User: The target is a tRNA synthetase RNA-binding protein from Thermosipho, possibly a single domain of it: MRLDKFLKETRIIKRRTIAQQLAKNGKIIRNNIALKPASEIRSGDELELFLRSRFLKIRVLSEKEYEVIEEKKIWGG
The starting binder is this nanobody: QLQLVESGGGLVQAGGSMRLSCAASRNIARMLVGWHRQAPGKQRELVAKIIFESPTYADSVKGRFTISRDNTKNTVYLQMNSLKVEDTAVYYCAAFEPSPVEDYWGQGTQVTVSS

Co-folded model of the target and the binder:
């Protein structure tokens, strides 16, 4: 499943164009590697998201489900 | 534990330029790093931040300031051009480590812009 579609379908990012932009800008990390919009996401993946004003760490459960491992407010927001 | 040490601050005339440096005591390549500032009587505000190669700027500094880093030197920079009197503040280097979640702050460096 594509990263950008996953972010939209789970509503972590409301607009797909914003999800694509965040991924292109290296703001979504798996295993210390920045992902791309088309990166494949699988169940069990742990993702680190540097959103505008918050940090979110999640575990992917399915195409439409995730659990929040950690969330913290960060600068910028 | 992470130590951040700022340098490069001082007195500069309006319209001038200045480059701040922030030396980190260990690898910061995977951290969100940034610069904040606090003017007298004001709250600390974000100036610029960068994660990987993706910078974000406060509206008040866009086009004038550039954040960058050299991961081989564990160093973060702030290039400040077209300086204004309102840029006068103490500038702080900061880093956010995601695993484990922790914030780190430098001691600050004074920038004074005179007319």
């Amino acid at each position: 499943m594509r990263l950008d579609k996953f972010l939209k379908e789970t509503r972590i990012i409301k607009r797909r164009t914003i999800a694509q932009q965040l991924a292109k800008n290296g703001k979504i990390i798996r295993n210390n590697i920045a992902l791309k919009p088309a990166s494949e996401i699988r169940s069990g993946d742990e993702l680190e998201l540097f959103l505008r004003s918050r940090f979110l760490k999640i575990r992917v459960l399915s195409e439409k489900e995730y659990e929040v491992i950690e969330e913290k407010k960060i600068w910028g927001g | 534990q992470l130590q951040l040490v700022e340098s490069g601050g001082g007195l500069v005339q309006a319209g001038g330029s200045m480059r701040l440096s922030c030396a980190a005591s260990r690898n910061i390549a995977r951290m969100l790093v940034g610069w904040h500032r606090q003017a007298p009587g004001k709250q600390r505000e974000l100036v610029a931040k960068i994660i990987f190669e993706s910078p974000t700027y406060a509206d008040s500094v866009k086009g004038r300031f550039t954040i960058s880093r050299d991961n081989t030197k564990n160093t973060v920079y702030l290039q400040m051009n077209s300086l204004k009197v309102e840029d006068t503040a103490v500038y702080y280097c900061a880093a956010f480590e995601p695993s484990p979640v922790e914030d780190y702050w430098g001691q600050g460096t004074q920038v004074t812009v005179s007319s």
Where do they meet?

Reply: At a patch of target strands and loops. Target W75 lies among binder L32, H36, L46, K49, A94 and F96, while CDR3 covers target F50 and F55, and CDR2 reaches target N25, K27 and A34. Numbering is sequential along each chain, with no antibody scheme. All structures and binding effects here are computed, not measured.

User: What does mutating the binder from P to Y at position 98 do?

Reply: Predicted binding is reduced. P98 in CDR3 rests against target E48, F50 and F55, and the tyrosine design has no reliable placement. Proline's compact, rigid ring may suit this loop better. The starting design stays as the template, the best so far.

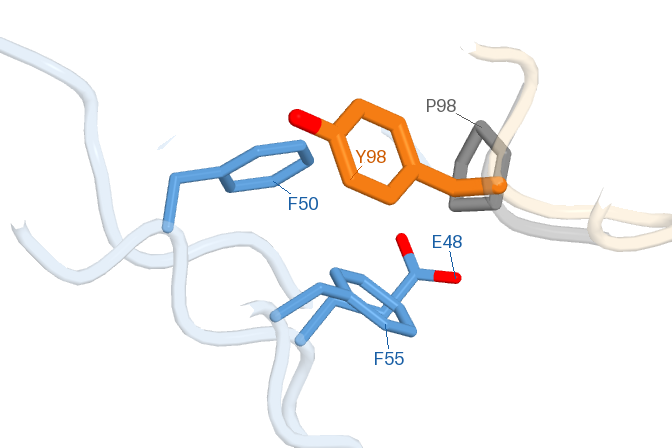
P to Y at position 98 beside target E48, F50 and F55, with the old side chain gray, the new orange and target residues blue. Only one of the repeated predictions is pictured each time, with dashes for its possible hydrogen bonds; the description keeps to bonds found in a majority of the models.

User: What about A to I at position 94 with F to I at position 96?

Reply: The calculation strongly disfavors the pair. A94 touches target W75, and F96 spans target F50, F55, K72, I74 and W75. No dependable complex emerges afterward. Crowding at 94 or losing the ring at 96 could be responsible.

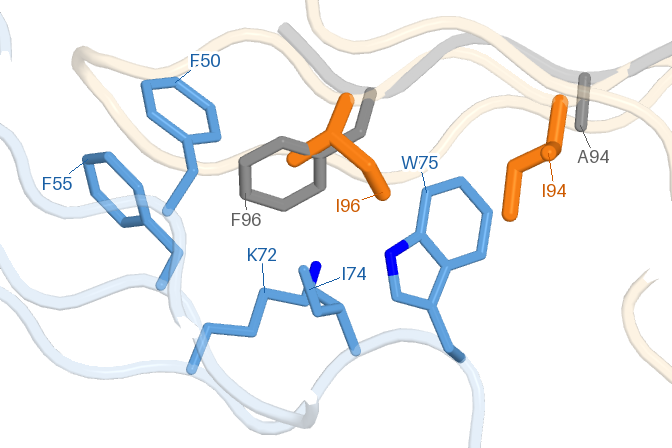
A to I at position 94 and F to I at position 96, with target F50, F55, K72, I74 and W75.

User: And A to E at position 95 with S to N at position 99?

Reply: This design is predicted to bind far more weakly. A95 only grazes target W75, while S99 hydrogen-bonds to target E48. The new pose is uncertain, and the added charge cannot be separated here from the altered hydrogen-bonding group.

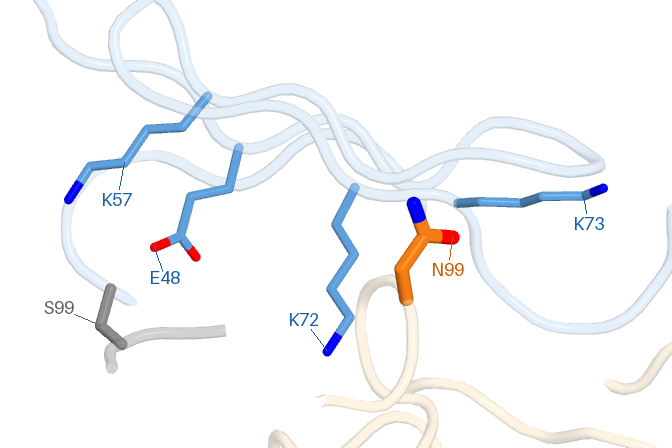
S to N at position 99, overlaid on the template's pose, with target E48, K57, K72 and K73.

User: How does F to Y at position 96 fare?

Reply: It is disfavored by the calculation, with no trustworthy pose. The mutation adds only a hydroxyl, which may be poorly accommodated where F96 meets the nonpolar surfaces of target F50, F55, I74 and W75.

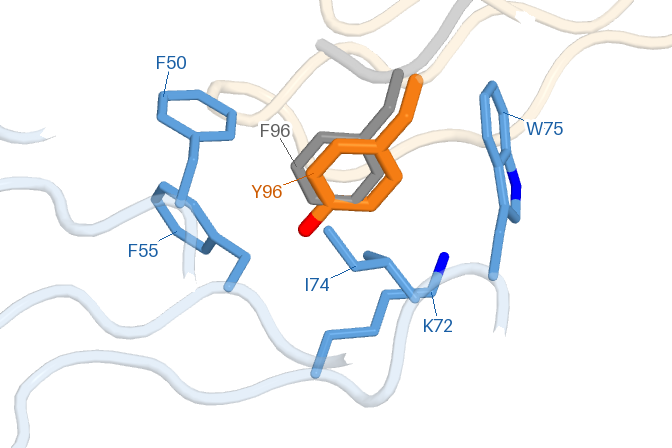
F to Y at position 96 among target F50, F55, K72, I74 and W75.

User: What about V to L at position 33?

Reply: Predicted binding is essentially unchanged. Either side chain in this CDR1 position scarcely reaches target W75. Binder R30 gains a salt bridge to target E48 without evident benefit, and the template stands.

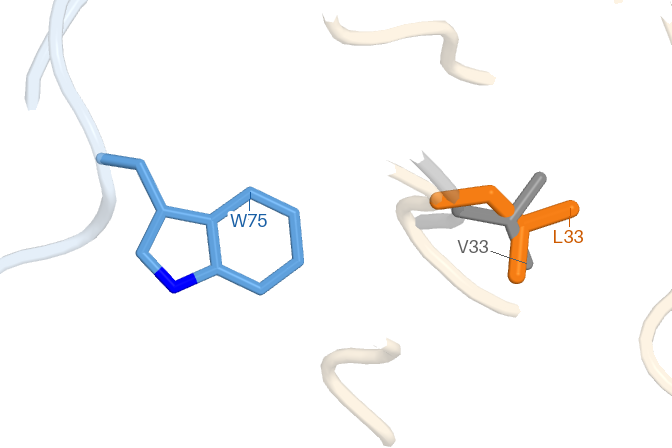
V to L at position 33 near target W75.

User: And R to N at position 30?

Reply: Predicted binding is improved, and this becomes the template. R30 in CDR1 lies against target N32 and hydrogen-bonds to it, whereas the shorter, neutral asparagine hardly touches it. The contacts do not explain the gain.

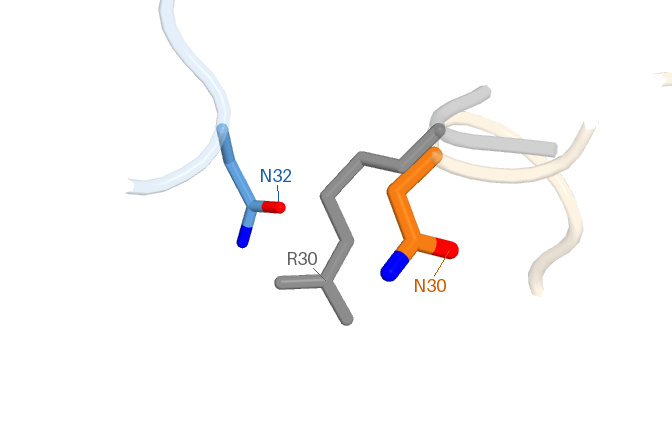
R to N at position 30 beside target N32.

User: What happens with G to L at position 34 and K to M at position 49?

Reply: Predicted binding is greatly reduced. G34 just brushes target W75, while K49 lies against it and hydrogen-bonds to the backbone of target R52 and W75. The design cannot be placed reliably. Methionine cannot donate those bonds, and leucine may not fit glycine's space, so either could contribute.

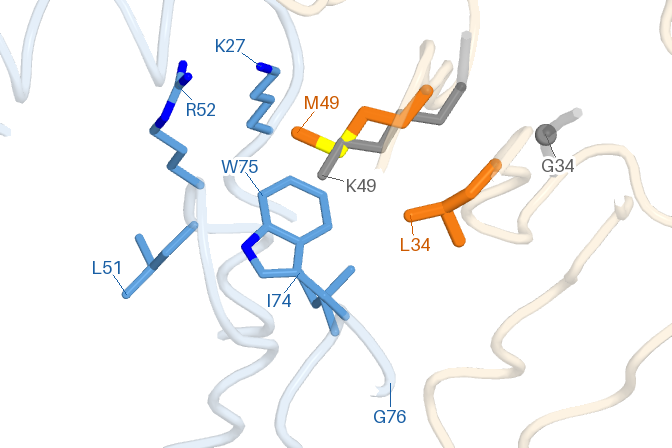
G to L at position 34 and K to M at position 49, with target residues including R52 and W75.

User: What does A to E at position 95 do alone?

Reply: It is strongly disfavored by the calculation, even with S99 intact, and yields no convincing complex. Since A95 has so little contact with target W75, glutamate's size or charge may instead disturb the base of CDR3.

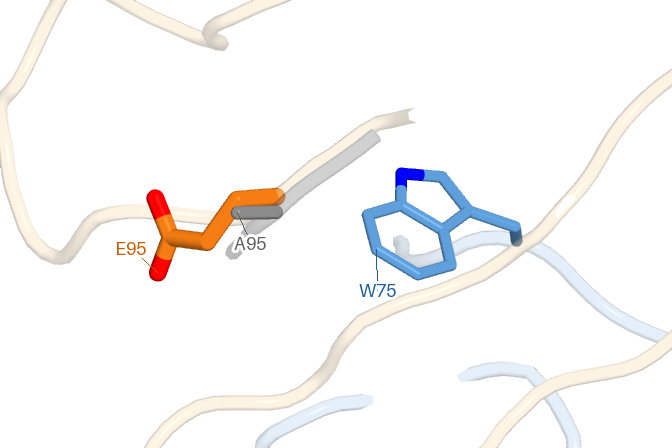
A to E at position 95, overlaid on the template's pose, near target W75.

User: How about F to Y at position 52?

Reply: The calculation is about neutral, so the template is kept. Both rings in this CDR2 position lean on target I29 and N32. Tyrosine adds a hydrogen bond to that asparagine, perhaps offset by binder P98 losing contact with target F50.

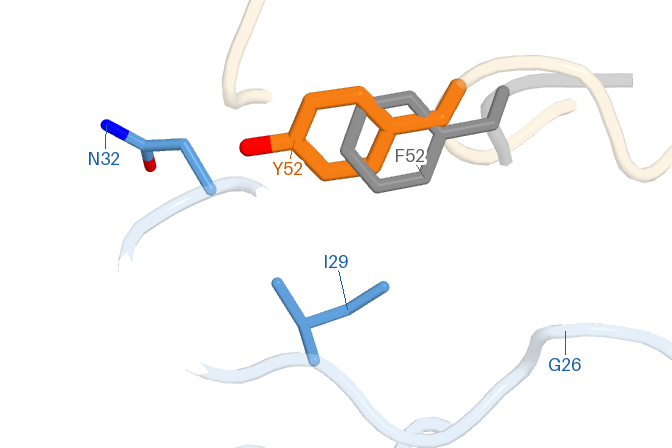
F to Y at position 52 with target G26, I29 and N32.

User: And F to Y at position 52 with F to L at position 96?

Reply: The pair is predicted to bind more weakly. Y52 still meets target I29 and N32. L96 keeps target I74 and W75 but loses F50, F55 and K72, and binder L32 loses target I74. As Y52 alone is neutral, leucine's shorter reach is the likely cause.

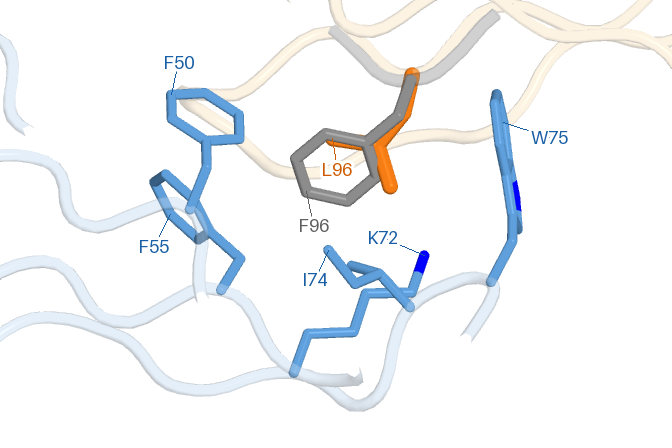
F to L at position 96 among target F50, F55, K72, I74 and W75.

User: What about I to V at position 51 with T to Q at position 56?

Reply: Predicted binding is reduced. V51 retains contact with target K27 and F50, and Q56 preserves the hydrogen bond to K27. Binder S54 gains packing with target N25, while binder L46 loses target G76. These small shifts offer no clear explanation.

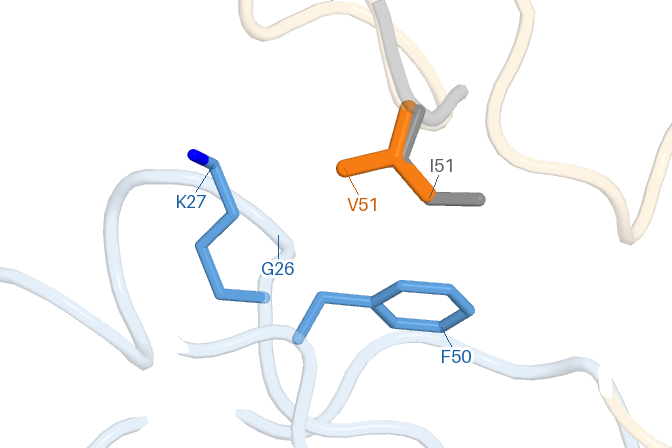
I to V at position 51 with target G26, K27 and F50.

User: And S to T at position 54 with P to F at position 98?

Reply: The calculation heavily disfavors this design. S54 hydrogen-bonds to the backbone of target N25 and touches K27, and P98 meets target E48, F50 and F55. The new contacts are uncertain. As with tyrosine, a large ring at 98 may fit badly, though T54 could contribute.

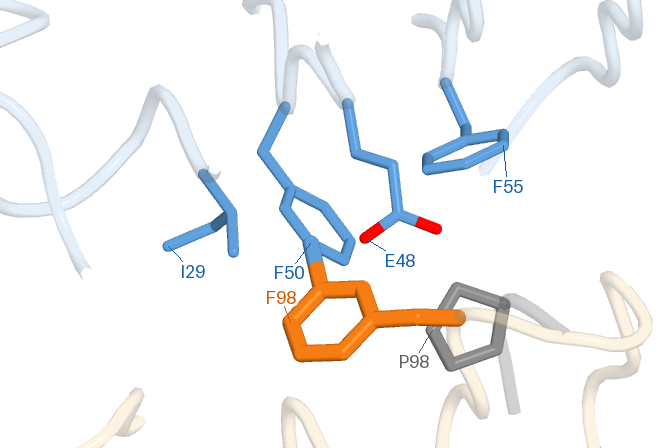
P to F at position 98 with target I29, E48, F50 and F55.

User: What about F to L at position 52 with E to L at position 102?

Reply: This design is predicted to bind more tightly and becomes the template. L52 keeps target I29 and N32 and adds I33 and A34, while position 102 makes no lasting contact either way. Binder I51 gains target I29, and binder A95 and D103 gain hydrogen bonds to target W75. In exchange, binder K49 loses its bond to W75, L46 loses target G76, and P98 loses target F50. Leucine may follow the target surface better than a flat ring, but removing the charge at 102 could also matter.

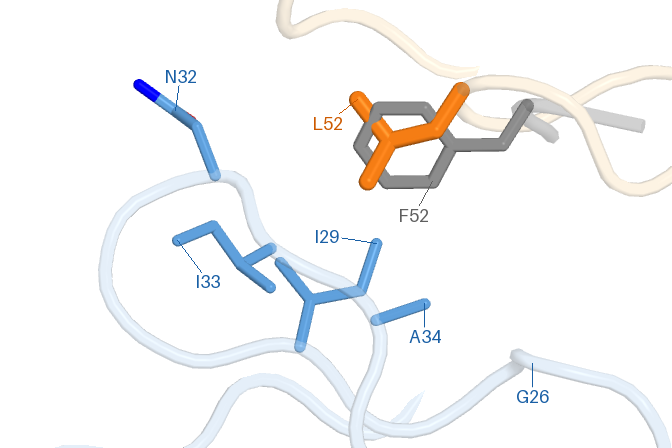
F to L at position 52 with target G26, I29, N32, I33 and A34.

User: How does I to R at position 51 fare?

Reply: Predicted binding is sharply reduced. I51 sits against target I29 and F50, and the arginine design finds no reliable pose. A long, charged side chain probably suits this nonpolar patch poorly.

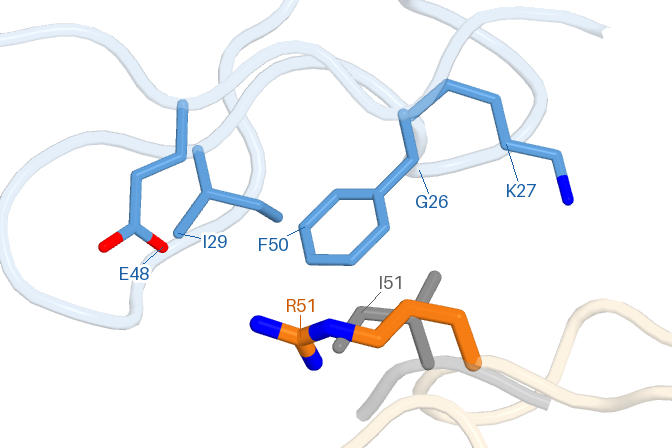
I to R at position 51 with target G26, K27, I29, E48 and F50.

User: And A to W at position 95?

Reply: It is predicted to bind much more weakly, with no credible placement. In this template A95 hydrogen-bonds to target W75 through its own backbone. Both glutamate and tryptophan are disfavored here, suggesting limited room for a side chain.

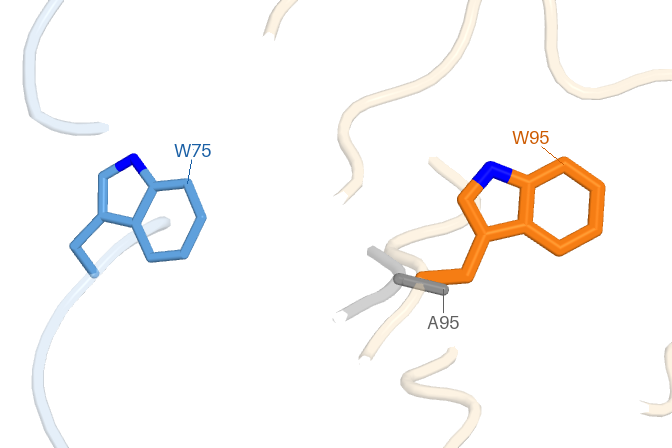
A to W at position 95 near target W75.

User: What about L to A at position 52 with S to T at position 54?

Reply: The pair is strongly disfavored by the calculation. A52 gives up target I29, N32, I33 and A34, and merely skims G26. T54 keeps the bond to target N25's backbone, but trades serine's contacts with target G26 and K27 for packing against N25. Binder I51 regains target K27, and P98 regains target F50. The lost leucine packing plausibly matters, though neither mutation is isolated.

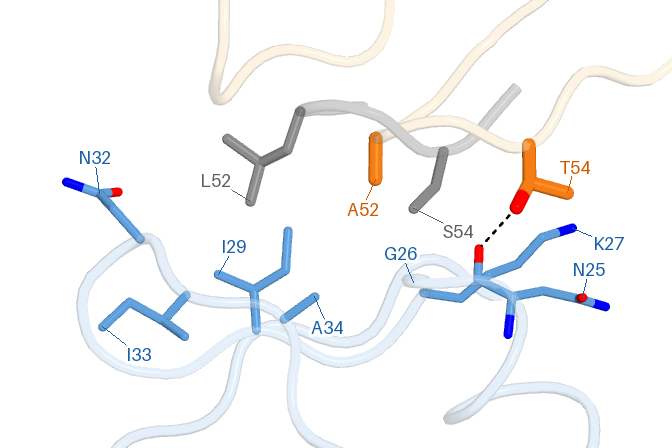
L to A at position 52 and S to T at position 54, with target N25, G26, K27, I29, N32, I33 and A34.

User: Which design is best overall?

Reply: The one carrying R to N at position 30, F to L at position 52 and E to L at position 102: QLQLVESGGGLVQAGGSMRLSCAASRNIANMLVGWHRQAPGKQRELVAKIILESPTYADSVKGRFTISRDNTKNTVYLQMNSLKVEDTAVYYCAAFEPSPVLDYWGQGTQVTVSS
It is predicted to bind far more tightly than the start, with moderate confidence in the modelled interface.

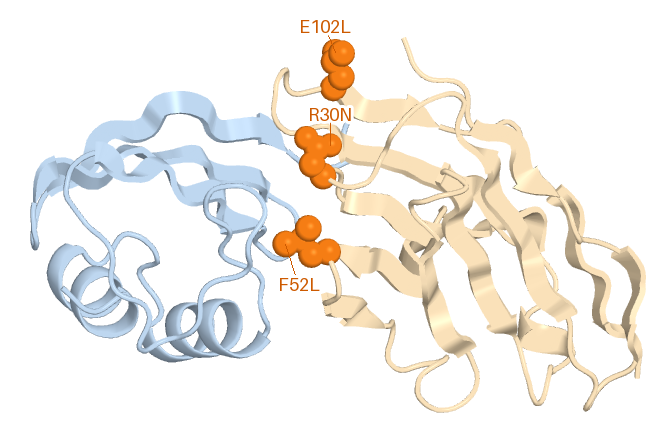
The final complex, with the target pale blue, the binder pale orange and mutated side chains as orange spheres.

User: What does this target want from a binder?

Reply: The predictions favor surrounding target W75 with binder L32, H36, K49, A94, D103 and W105, while phenylalanine at 96 links it to target F50, F55 and I74. In CDR2 they favor aliphatic I51 and L52 against target I29, with K49, S54 and T56 supplying hydrogen bonds. Small alanine at 95 and compact proline at 98 are preferred. N30 is favored for unclear reasons, and L52 and L102 are supported only as a pair.

They argue against arginine at 51, bulk or charge at 95, tyrosine or leucine at 96, and aromatic rings at 98. An extra hydrogen bond or salt bridge does not by itself ensure better predicted binding.